# Designing an antibody Fv against ribosomal protein uS15

An arginine projects from a helix of small ribosomal subunit protein uS15, close to the protein's C-terminal tail. In the starting antibody Fv, the third heavy-chain loop gathers around this arginine, while the light chain covers a neighboring helix end and loop.

Target sequence: MSLDTTEKQQLINANQTHGTDTGSVEVQVAMLSERITKLSSHLQENKHDFSSRQGLLKMIGRRKRLLSYVRGKSEQRYNGLITKLGIRG

Starting design: VH: EVQLVQSGAELKKPGESLKISCKASGYSSTYSYFVWVRQMPGEGLEWMGSIYIGDSKTRYSLSFEGRVTFSVDKSTTTAYLQWSSLKVSDSAIYYCARQNLMSIGEDSDIPWGQGTLVTVSS VL: DIVMTQSPSSLSASVGDRVTITCRASQSLLFGVNWYQQKPGKAPKVLIYASSNLASGIPSRFSGSGSGSHFTLTISSLQPEDFATYYCQEGLLLINTTFGQGTKVEIK

Predicted starting complex, target first:
Amino acid sequence: MSLDTTEKQQLINANQTHGTDTGSVEVQVAMLSERITKLSSHLQENKHDFSSRQGLLKMIGRRKRLLSYVRGKSEQRYNGLITKLGIRG
Amino acid sequence: EVQLVQSGAELKKPGESLKISCKASGYSSTYSYFVWVRQMPGEGLEWMGSIYIGDSKTRYSLSFEGRVTFSVDKSTTTAYLQWSSLKVSDSAIYYCARQNLMSIGEDSDIPWGQGTLVTVSS
Amino acid sequence: DIVMTQSPSSLSASVGDRVTITCRASQSLLFGVNWYQQKPGKAPKVLIYASSNLASGIPSRFSGSGSGSHFTLTISSLQPEDFATYYCQEGLLLINTTFGQGTKVEIK
Repeated sequence: MSLDTTEKQQLINANQTHGTDTGSVEVQVAMLSERITKLSSHLQENKHDFSSRQGLLKMIGRRKRLLSYVRGKSEQRYNGLITKLGIRG
Repeated sequence: EVQLVQSGAELKKPGESLKISCKASGYSSTYSYFVWVRQMPGEGLEWMGSIYIGDSKTRYSLSFEGRVTFSVDKSTTTAYLQWSSLKVSDSAIYYCARQNLMSIGEDSDIPWGQGTLVTVSS
Repeated sequence: DIVMTQSPSSLSASVGDRVTITCRASQSLLFGVNWYQQKPGKAPKVLIYASSNLASGIPSRFSGSGSGSHFTLTISSLQPEDFATYYCQEGLLLINTTFGQGTKVEIK
């Protein structure tokens, strides 16, 4: 599952720390999170789609690494991000 | 932290209607499902189905489709489970849980309500 | 629909025993199983997610393993608070799932 252009821009705008910060870790985590929710919902309806399973696992792994990176830089930044996105809540 | 508080125990007669509730409080998420689970006396957990908070789209287990109705009130973050005509065989504890899709792959608990005991007897 | 079958349905054990509970799915599962503990009068509590990951706050004596259609929950040294009923649940999420019938662990 991919994000359309409108969804992508909305996530960028909501998670930017600066107007030009389109590639920030927070933006990447937000985009991954939307893709993860869409693909996981798809797989709950399509329980034989083994080809999409690997894609979901890769996205989950990448989000974990980005979150770990943010946490290593600042516990406050990490806590702010997971609260804003509703992760672990 | 999210807490789920279910409505109190119910004592009903066969043929009566019933609507029980599950209210989520604390931090809210836009990408959440409410999930209903039945446990008959001395029996295991039975998945009844789920409802998405965002659009009220439902999925029912085959055993429960046509027997119950799920609904949700977004403004109060409350899910409802409803019977139009109770049977004695509906006597059970009914649990709700909340599945947050944003938390997939992260190490987090799924909050569960305390359960609502429904007793249906003549 | 996927059928989840646990064995044994019940068992008796002493404090300190190693306990193994198995769960078999009627087909290979994309994401394995979650394991839950339930005590009388209480809501279920997740112990293991995605077959082998220990949930936050759960003692290390609990472990999970398996893949495909065969999964196990192991309690390495049973404690008094571990006398409960255990359930496997297929998949990542509760939004479209099935529980096993449960395994009751009782005091010998």

Nothing here is measured at the bench: every structure is modelled, and every change in binding is a computed estimate.

HC and LC mark the antibody's heavy and light chains, and residues without a prefix belong to the target. Numbering is sequential along each chain. The central arginine is R63. Each candidate is built from, and compared with, the parent sequence, meaning the best design at that point.

## HC Y31L + LC L93Y

The first candidate, HC Y31L + LC L93Y, is predicted to be very harmful. In the parent sequence, HC Y31 in CDR-H1 lies against E34 and hydrogen-bonds to it, while LC L93 in CDR-L3 rests on Q44. Leucine has no hydroxyl to offer E34, and tyrosine may be too bulky beside Q44. The candidate cannot be placed reliably on the target, so both explanations are inferences. Neither replacement is kept.

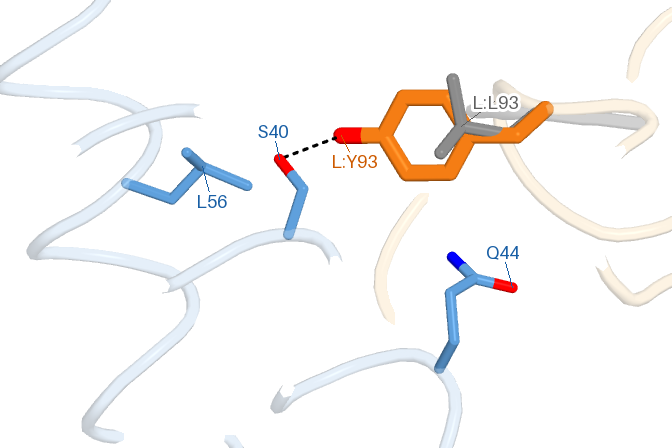
LC L93Y near S40, Q44 and L56, with the old side chain in gray, the new one in orange and target residues in blue. The close-ups each come from a single predicted structure, whose polar contacts are dashed; the discussion ignores those that don't recur across predictions.

## HC S103N + LC N96D

With HC S103N + LC N96D, predicted affinity is much lower. HC S103 in CDR-H3 hydrogen-bonds to the backbone of R88. LC N96 in CDR-L3 bonds to the backbone of Q44 through its side chain and to K47 through its main chain.

No dependable binding mode emerges for the candidate. Asparagine may overshoot a spot that suits serine, and aspartate, unlike asparagine, cannot donate a side-chain hydrogen bond to a backbone carbonyl. The parent sequence stands.

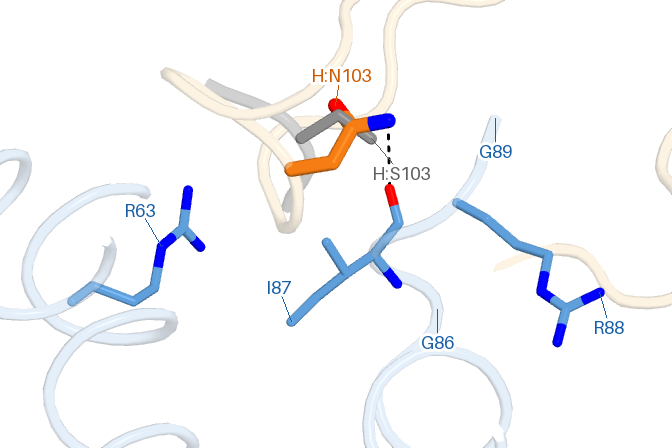
HC S103N with R63 and the tail residues G86 to G89.

## HC M102S + LC E90S

HC M102S + LC E90S is expected to hurt badly. HC M102 lays its long nonpolar side chain against S33 and L85, and its backbone bonds to R63. In CDR-L3, LC E90 forms a salt bridge with K47. Serine is too short to fill the methionine's space and has no charge to pair with lysine. Either loss could account for the result, but the modelled complex is too uncertain to show which. The pair is dropped.

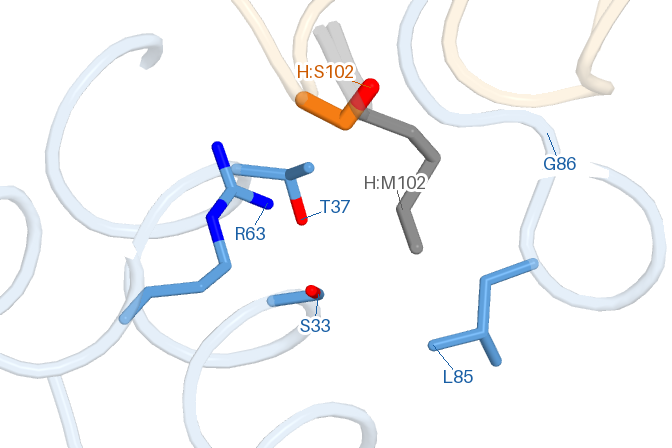
HC M102S, laid onto the parent's pose, near S33, T37, R63 and L85.

## HC Y31F + LC L93R

Combining HC Y31F + LC L93R lowers predicted affinity sharply. Phenylalanine keeps the ring that lies against E34 but lacks the hydrogen-bonding hydroxyl, and arginine puts a long, charged side chain where leucine meets Q44. The candidate has no trustworthy pose and is set aside. As in the first candidate, HC 31 loses its hydroxyl while LC 93 grows, so the two possible causes remain entangled.

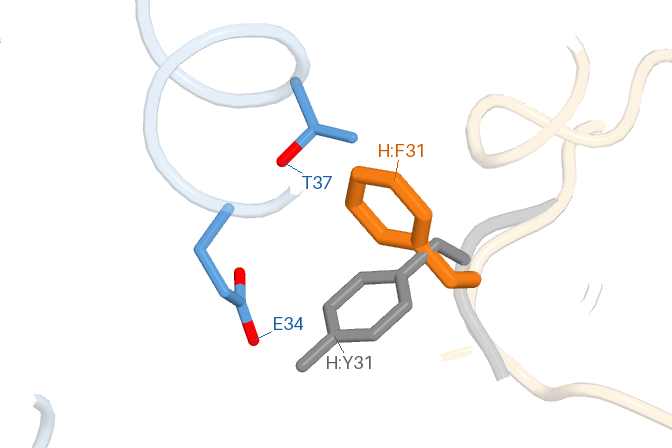
HC Y31F, laid onto the parent's pose, beside E34 and T37.

## HC I104L + HC G105W

The adjacent CDR-H3 replacements HC I104L + HC G105W are predicted to be harmful. HC I104 sits against the hydrophobic I36 and I60 and makes a backbone hydrogen bond to R63. Leucine loses these contacts and only grazes S40.

The tryptophan at HC 105 keeps the glycine's backbone bond to K64 and adds contact with I60, and LC E90 settles against K47. These gains apparently fall short of the losses. Isoleucine's branching close to the backbone may fit this spot better, although the tryptophan could also be displacing its neighbor. The parent sequence is retained.

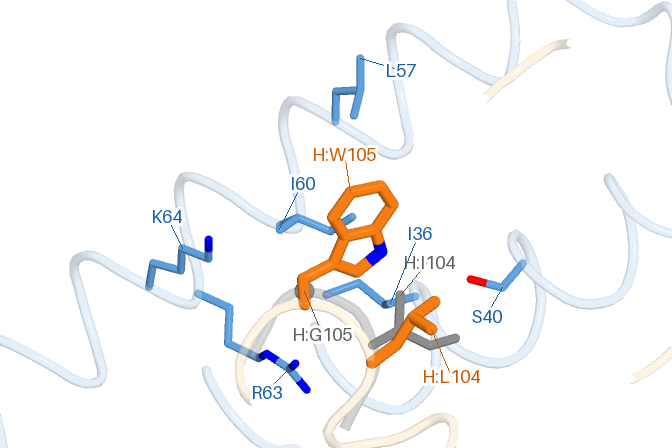
HC I104L + HC G105W among I36, S40, I60, R63 and K64.

## HC N100Q + HC L101N + HC E106M

Predicted affinity is far lower for HC N100Q + HC L101N + HC E106M, all in CDR-H3. HC N100 hydrogen-bonds to the backbone of G86 and G89, whereas the longer glutamine merely leans on G86 and R88. At HC 101, asparagine trades leucine's packing against T37 for hydrogen bonds to T37 and, backbone to backbone, G86. HC E106 forms salt bridges with R63 and R88 and touches L67 and I87, but the neutral methionine only brushes R88 and G89.

The whole pose moves. HC S29 picks up contacts with K84 and L85, while HC M102 leaves S33 and L85, and HC I104 leaves I36. The new hydrogen bonds seem a poor exchange for charge pairing and nonpolar packing, and the candidate is discarded.

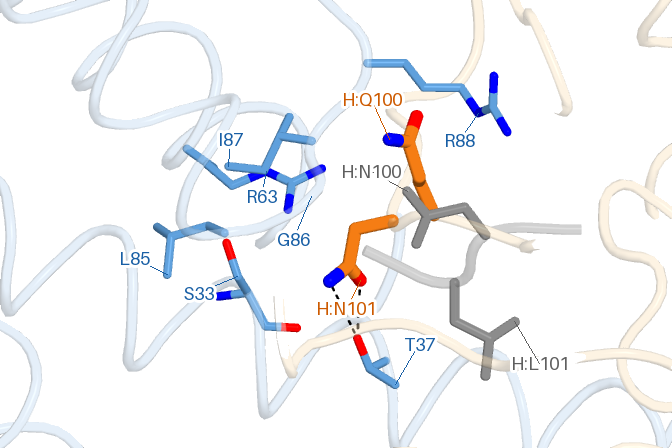
HC N100Q + HC L101N near T37, R63, G86 and R88.

## HC E106K + LC S28G

HC E106K + LC S28G is predicted to be strongly harmful and is not carried forward. Lysine puts a positive charge where glutamate pairs with R63 and R88, with K64 also nearby. LC S28 in CDR-L1 has only a glancing contact with F50, though glycine could loosen that loop. The Fv finds no convincing position. Losing the acid is the likelier cause, which also fits the preceding candidate with methionine at HC 106.

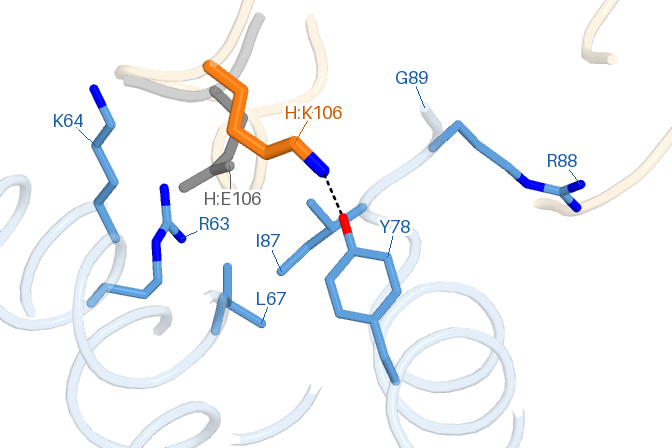
HC E106K with R63, K64, L67, I87 and R88.

## HC N100Y + LC L30Y

Introducing tyrosines through HC N100Y + LC L30Y is expected to hurt a great deal. HC N100 bonds to the tail's backbone, and LC L30 in CDR-L1 nestles among L43, K47, F50 and R53, with a main-chain bond to R53. The candidate's placement is unreliable. Tyrosine may crowd the leucine's niche and, like glutamine earlier, may be too long at HC 100. The parent sequence stays in place.

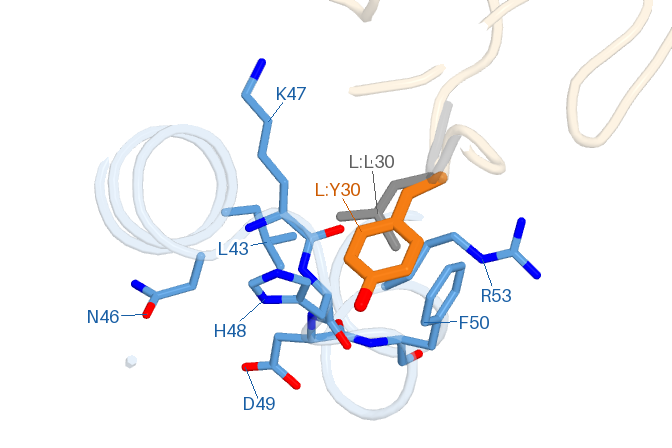
LC L30Y, laid onto the parent's pose, among L43, K47, F50 and R53.

## HC D55N + LC S51A

HC D55N + LC S51A is predicted to be helpful, and this candidate becomes the parent sequence. Neither HC 55 in CDR-H2 nor LC 51 in CDR-L2 holds a steady contact with the target, before or after, so contacts do not explain the gain. Removing a negative charge and a hydroxyl might affect the antibody's own loops, but neither replacement can be credited alone.

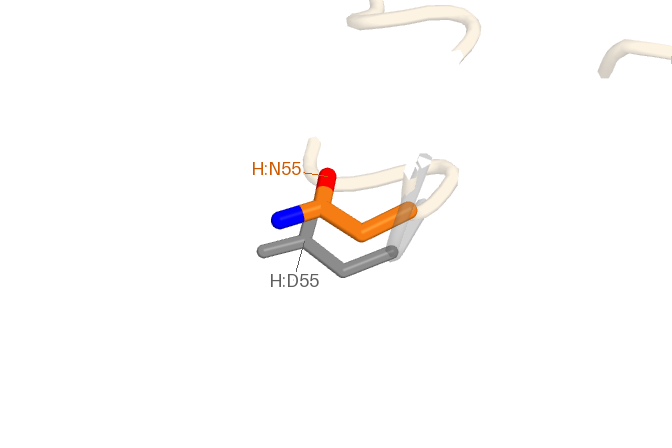
HC D55N, with no target residue close enough to be drawn.

## HC R98P + LC N96P

For HC R98P + LC N96P, predicted affinity falls steeply. HC R98, at the base of CDR-H3, hydrogen-bonds to the backbone of G89, and LC N96 bonds to Q44 and K47. Proline has no donor in either its side chain or its backbone, and it restricts loop shape. Both third loops may be distorted, although the model is too unsure of the complex to show this. Neither proline is adopted.

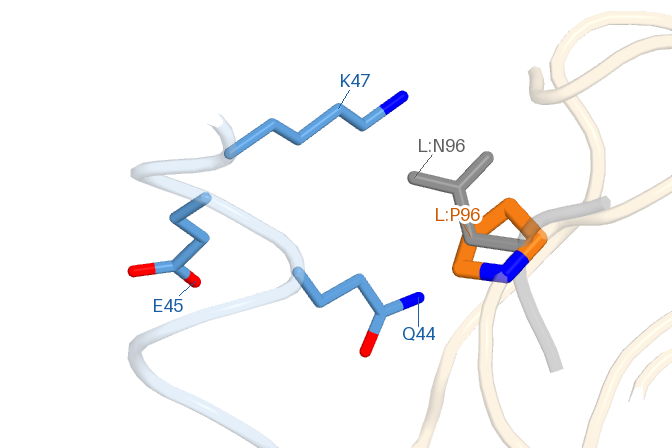
LC N96P beside Q44, E45 and K47.

## HC S29H + LC N96D

The pair HC S29H + LC N96D is expected to hurt severely and is left behind. HC S29 in CDR-H1 just skims G86, and histidine needs more room. Aspartate again removes the donor that LC N96 offers the Q44 backbone, and it brings a negative charge near E45. No reliable pose results. Every candidate altering LC N96 so far fares poorly, which suggests that its amide matters, though each also carries another replacement.

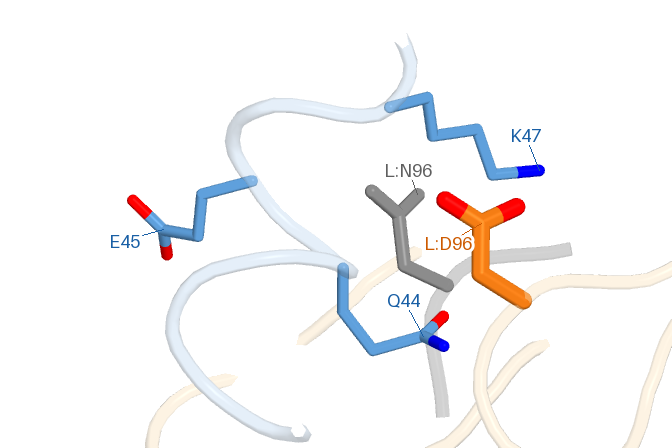
LC N96D with Q44, E45 and K47.

## HC D107N + LC I95V

With HC D107N + LC I95V, predicted affinity is higher, and both replacements enter the parent sequence. In CDR-L3, LC I95 rests against Q44, whereas the smaller valine makes a backbone hydrogen bond to it, perhaps because the loop can approach more closely. HC 107 in CDR-H3 has no lasting target contact as either aspartate or asparagine. Elsewhere, HC I104 loses touch with I60, so that particular contact appears dispensable.

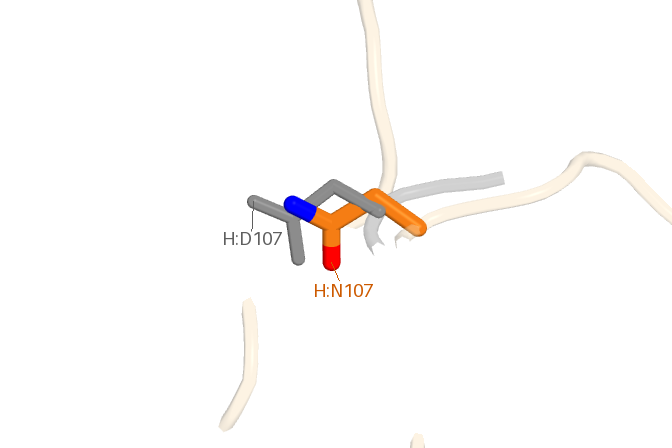
HC D107N, with no target residue near enough to appear.

## HC L101G + LC L93W

HC L101G + LC L93W is predicted to be highly harmful. Glycine removes the side chain that covers T37 and makes CDR-H3 more flexible. Tryptophan replaces a leucine that now fits against both S40 and Q44. The candidate does not dock with any certainty and is dropped. Tyrosine, arginine and tryptophan at LC 93 all accompany large predicted losses, consistent with limited room, but none is tested alone.

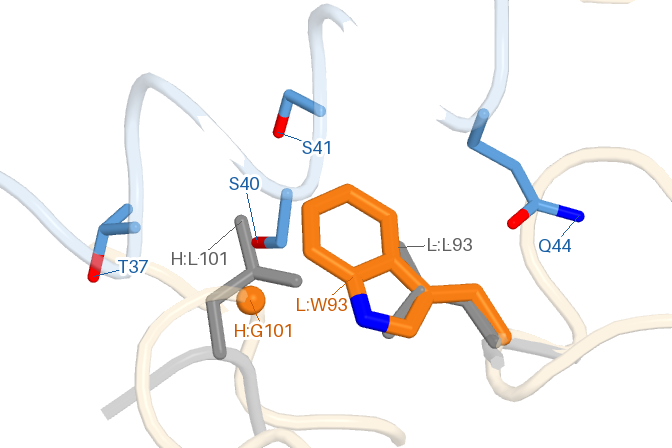
HC L101G + LC L93W, laid onto the parent's pose, near T37, S40, S41 and Q44.

## HC T30I + HC G54E + HC S108F

Together, HC T30I + HC G54E + HC S108F are expected to help, and they are carried forward. The positions lie in CDR-H1, CDR-H2 and CDR-H3, respectively, and none touches the target consistently in either form.

The differences appear elsewhere. HC R59 lies against E45 and HC S103 bonds to the R88 backbone, both recovering contacts of the starting design, and LC E90 gains a backbone bond to Q44. The larger side chains may steady the loops indirectly, though their individual roles are unresolved.

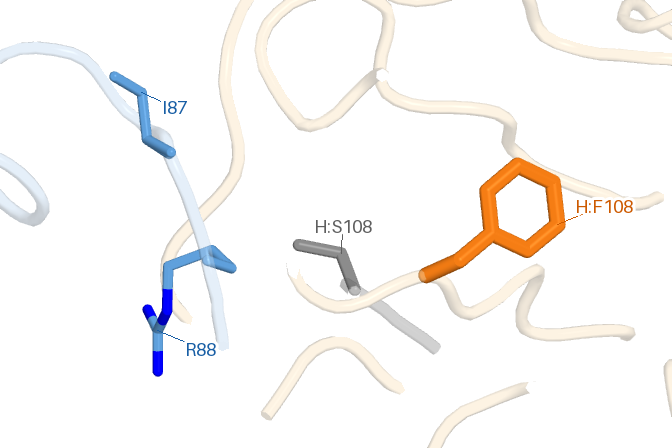
HC S108F with I87 and R88.

## HC I104L + HC N107D + LC A51S

Predicted affinity is much lower with HC I104L + HC N107D + LC A51S, so the parent sequence is unchanged. HC I104 contacts I36 and bonds through its backbone to R63, HC N107 lightly brushes R88 and G89, and LC A51 makes no steady contact. The candidate lacks a credible pose. Leucine may again fit poorly at HC 104, but the other replacements undo parts of earlier gains and could share responsibility.

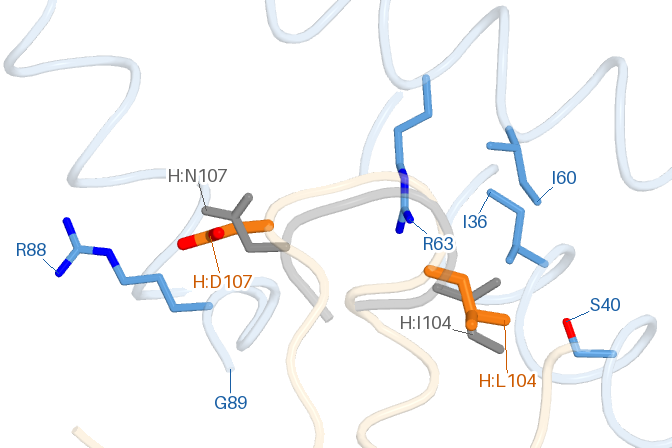
HC I104L + HC N107D near I36, I60, R63, R88 and G89.

## The resulting design

The best design overall carries HC T30I + HC G54E + HC D55N + HC D107N + HC S108F + LC S51A + LC I95V. Its predicted affinity is far higher than that of the starting design, and its interface is modelled with confidence.

Final design: VH: EVQLVQSGAELKKPGESLKISCKASGYSSIYSYFVWVRQMPGEGLEWMGSIYIENSKTRYSLSFEGRVTFSVDKSTTTAYLQWSSLKVSDSAIYYCARQNLMSIGENFDIPWGQGTLVTVSS VL: DIVMTQSPSSLSASVGDRVTITCRASQSLLFGVNWYQQKPGKAPKVLIYAASNLASGIPSRFSGSGSGSHFTLTISSLQPEDFATYYCQEGLLLVNTTFGQGTKVEIK

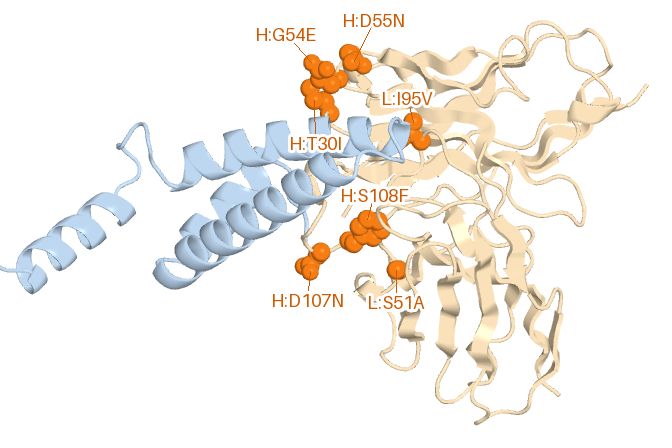
The final complex, with the target in pale blue, the binder in pale orange and side chains that differ from the start as orange spheres.

## What the predictions favor against uS15

Around R63, the predictions favor an intact CDR-H3. Nonpolar HC L101, HC M102 and HC I104 cover T37, S33, L85 and I36, while the loop's backbone bonds to R63 and K64. Compact polar HC N100 and HC S103 engage the tail's backbone. An acid suits HC 106, whose partner in the final model is K64.

On the other side, hydrophobic LC L30 and LC F31 cover the patch around L43, F50, R53 and L56. Modest aliphatic side chains at LC 93 and LC 95, with the amide of LC N96, surround Q44. LC E90 pairs with K47, and HC R59 with E45.

The predicted gains come mostly from loop positions with little direct contact, plus a small trim at LC 95. Because replacements are always tested in groups, single-position lessons are tentative. With that caveat, the predictions argue against bulk at LC 30, LC 93 or HC 100, leucine at HC 104, prolines in the third loops, stripping back the nonpolar side chains of CDR-H3, and removing the charges or hydrogen-bond donors that face the target.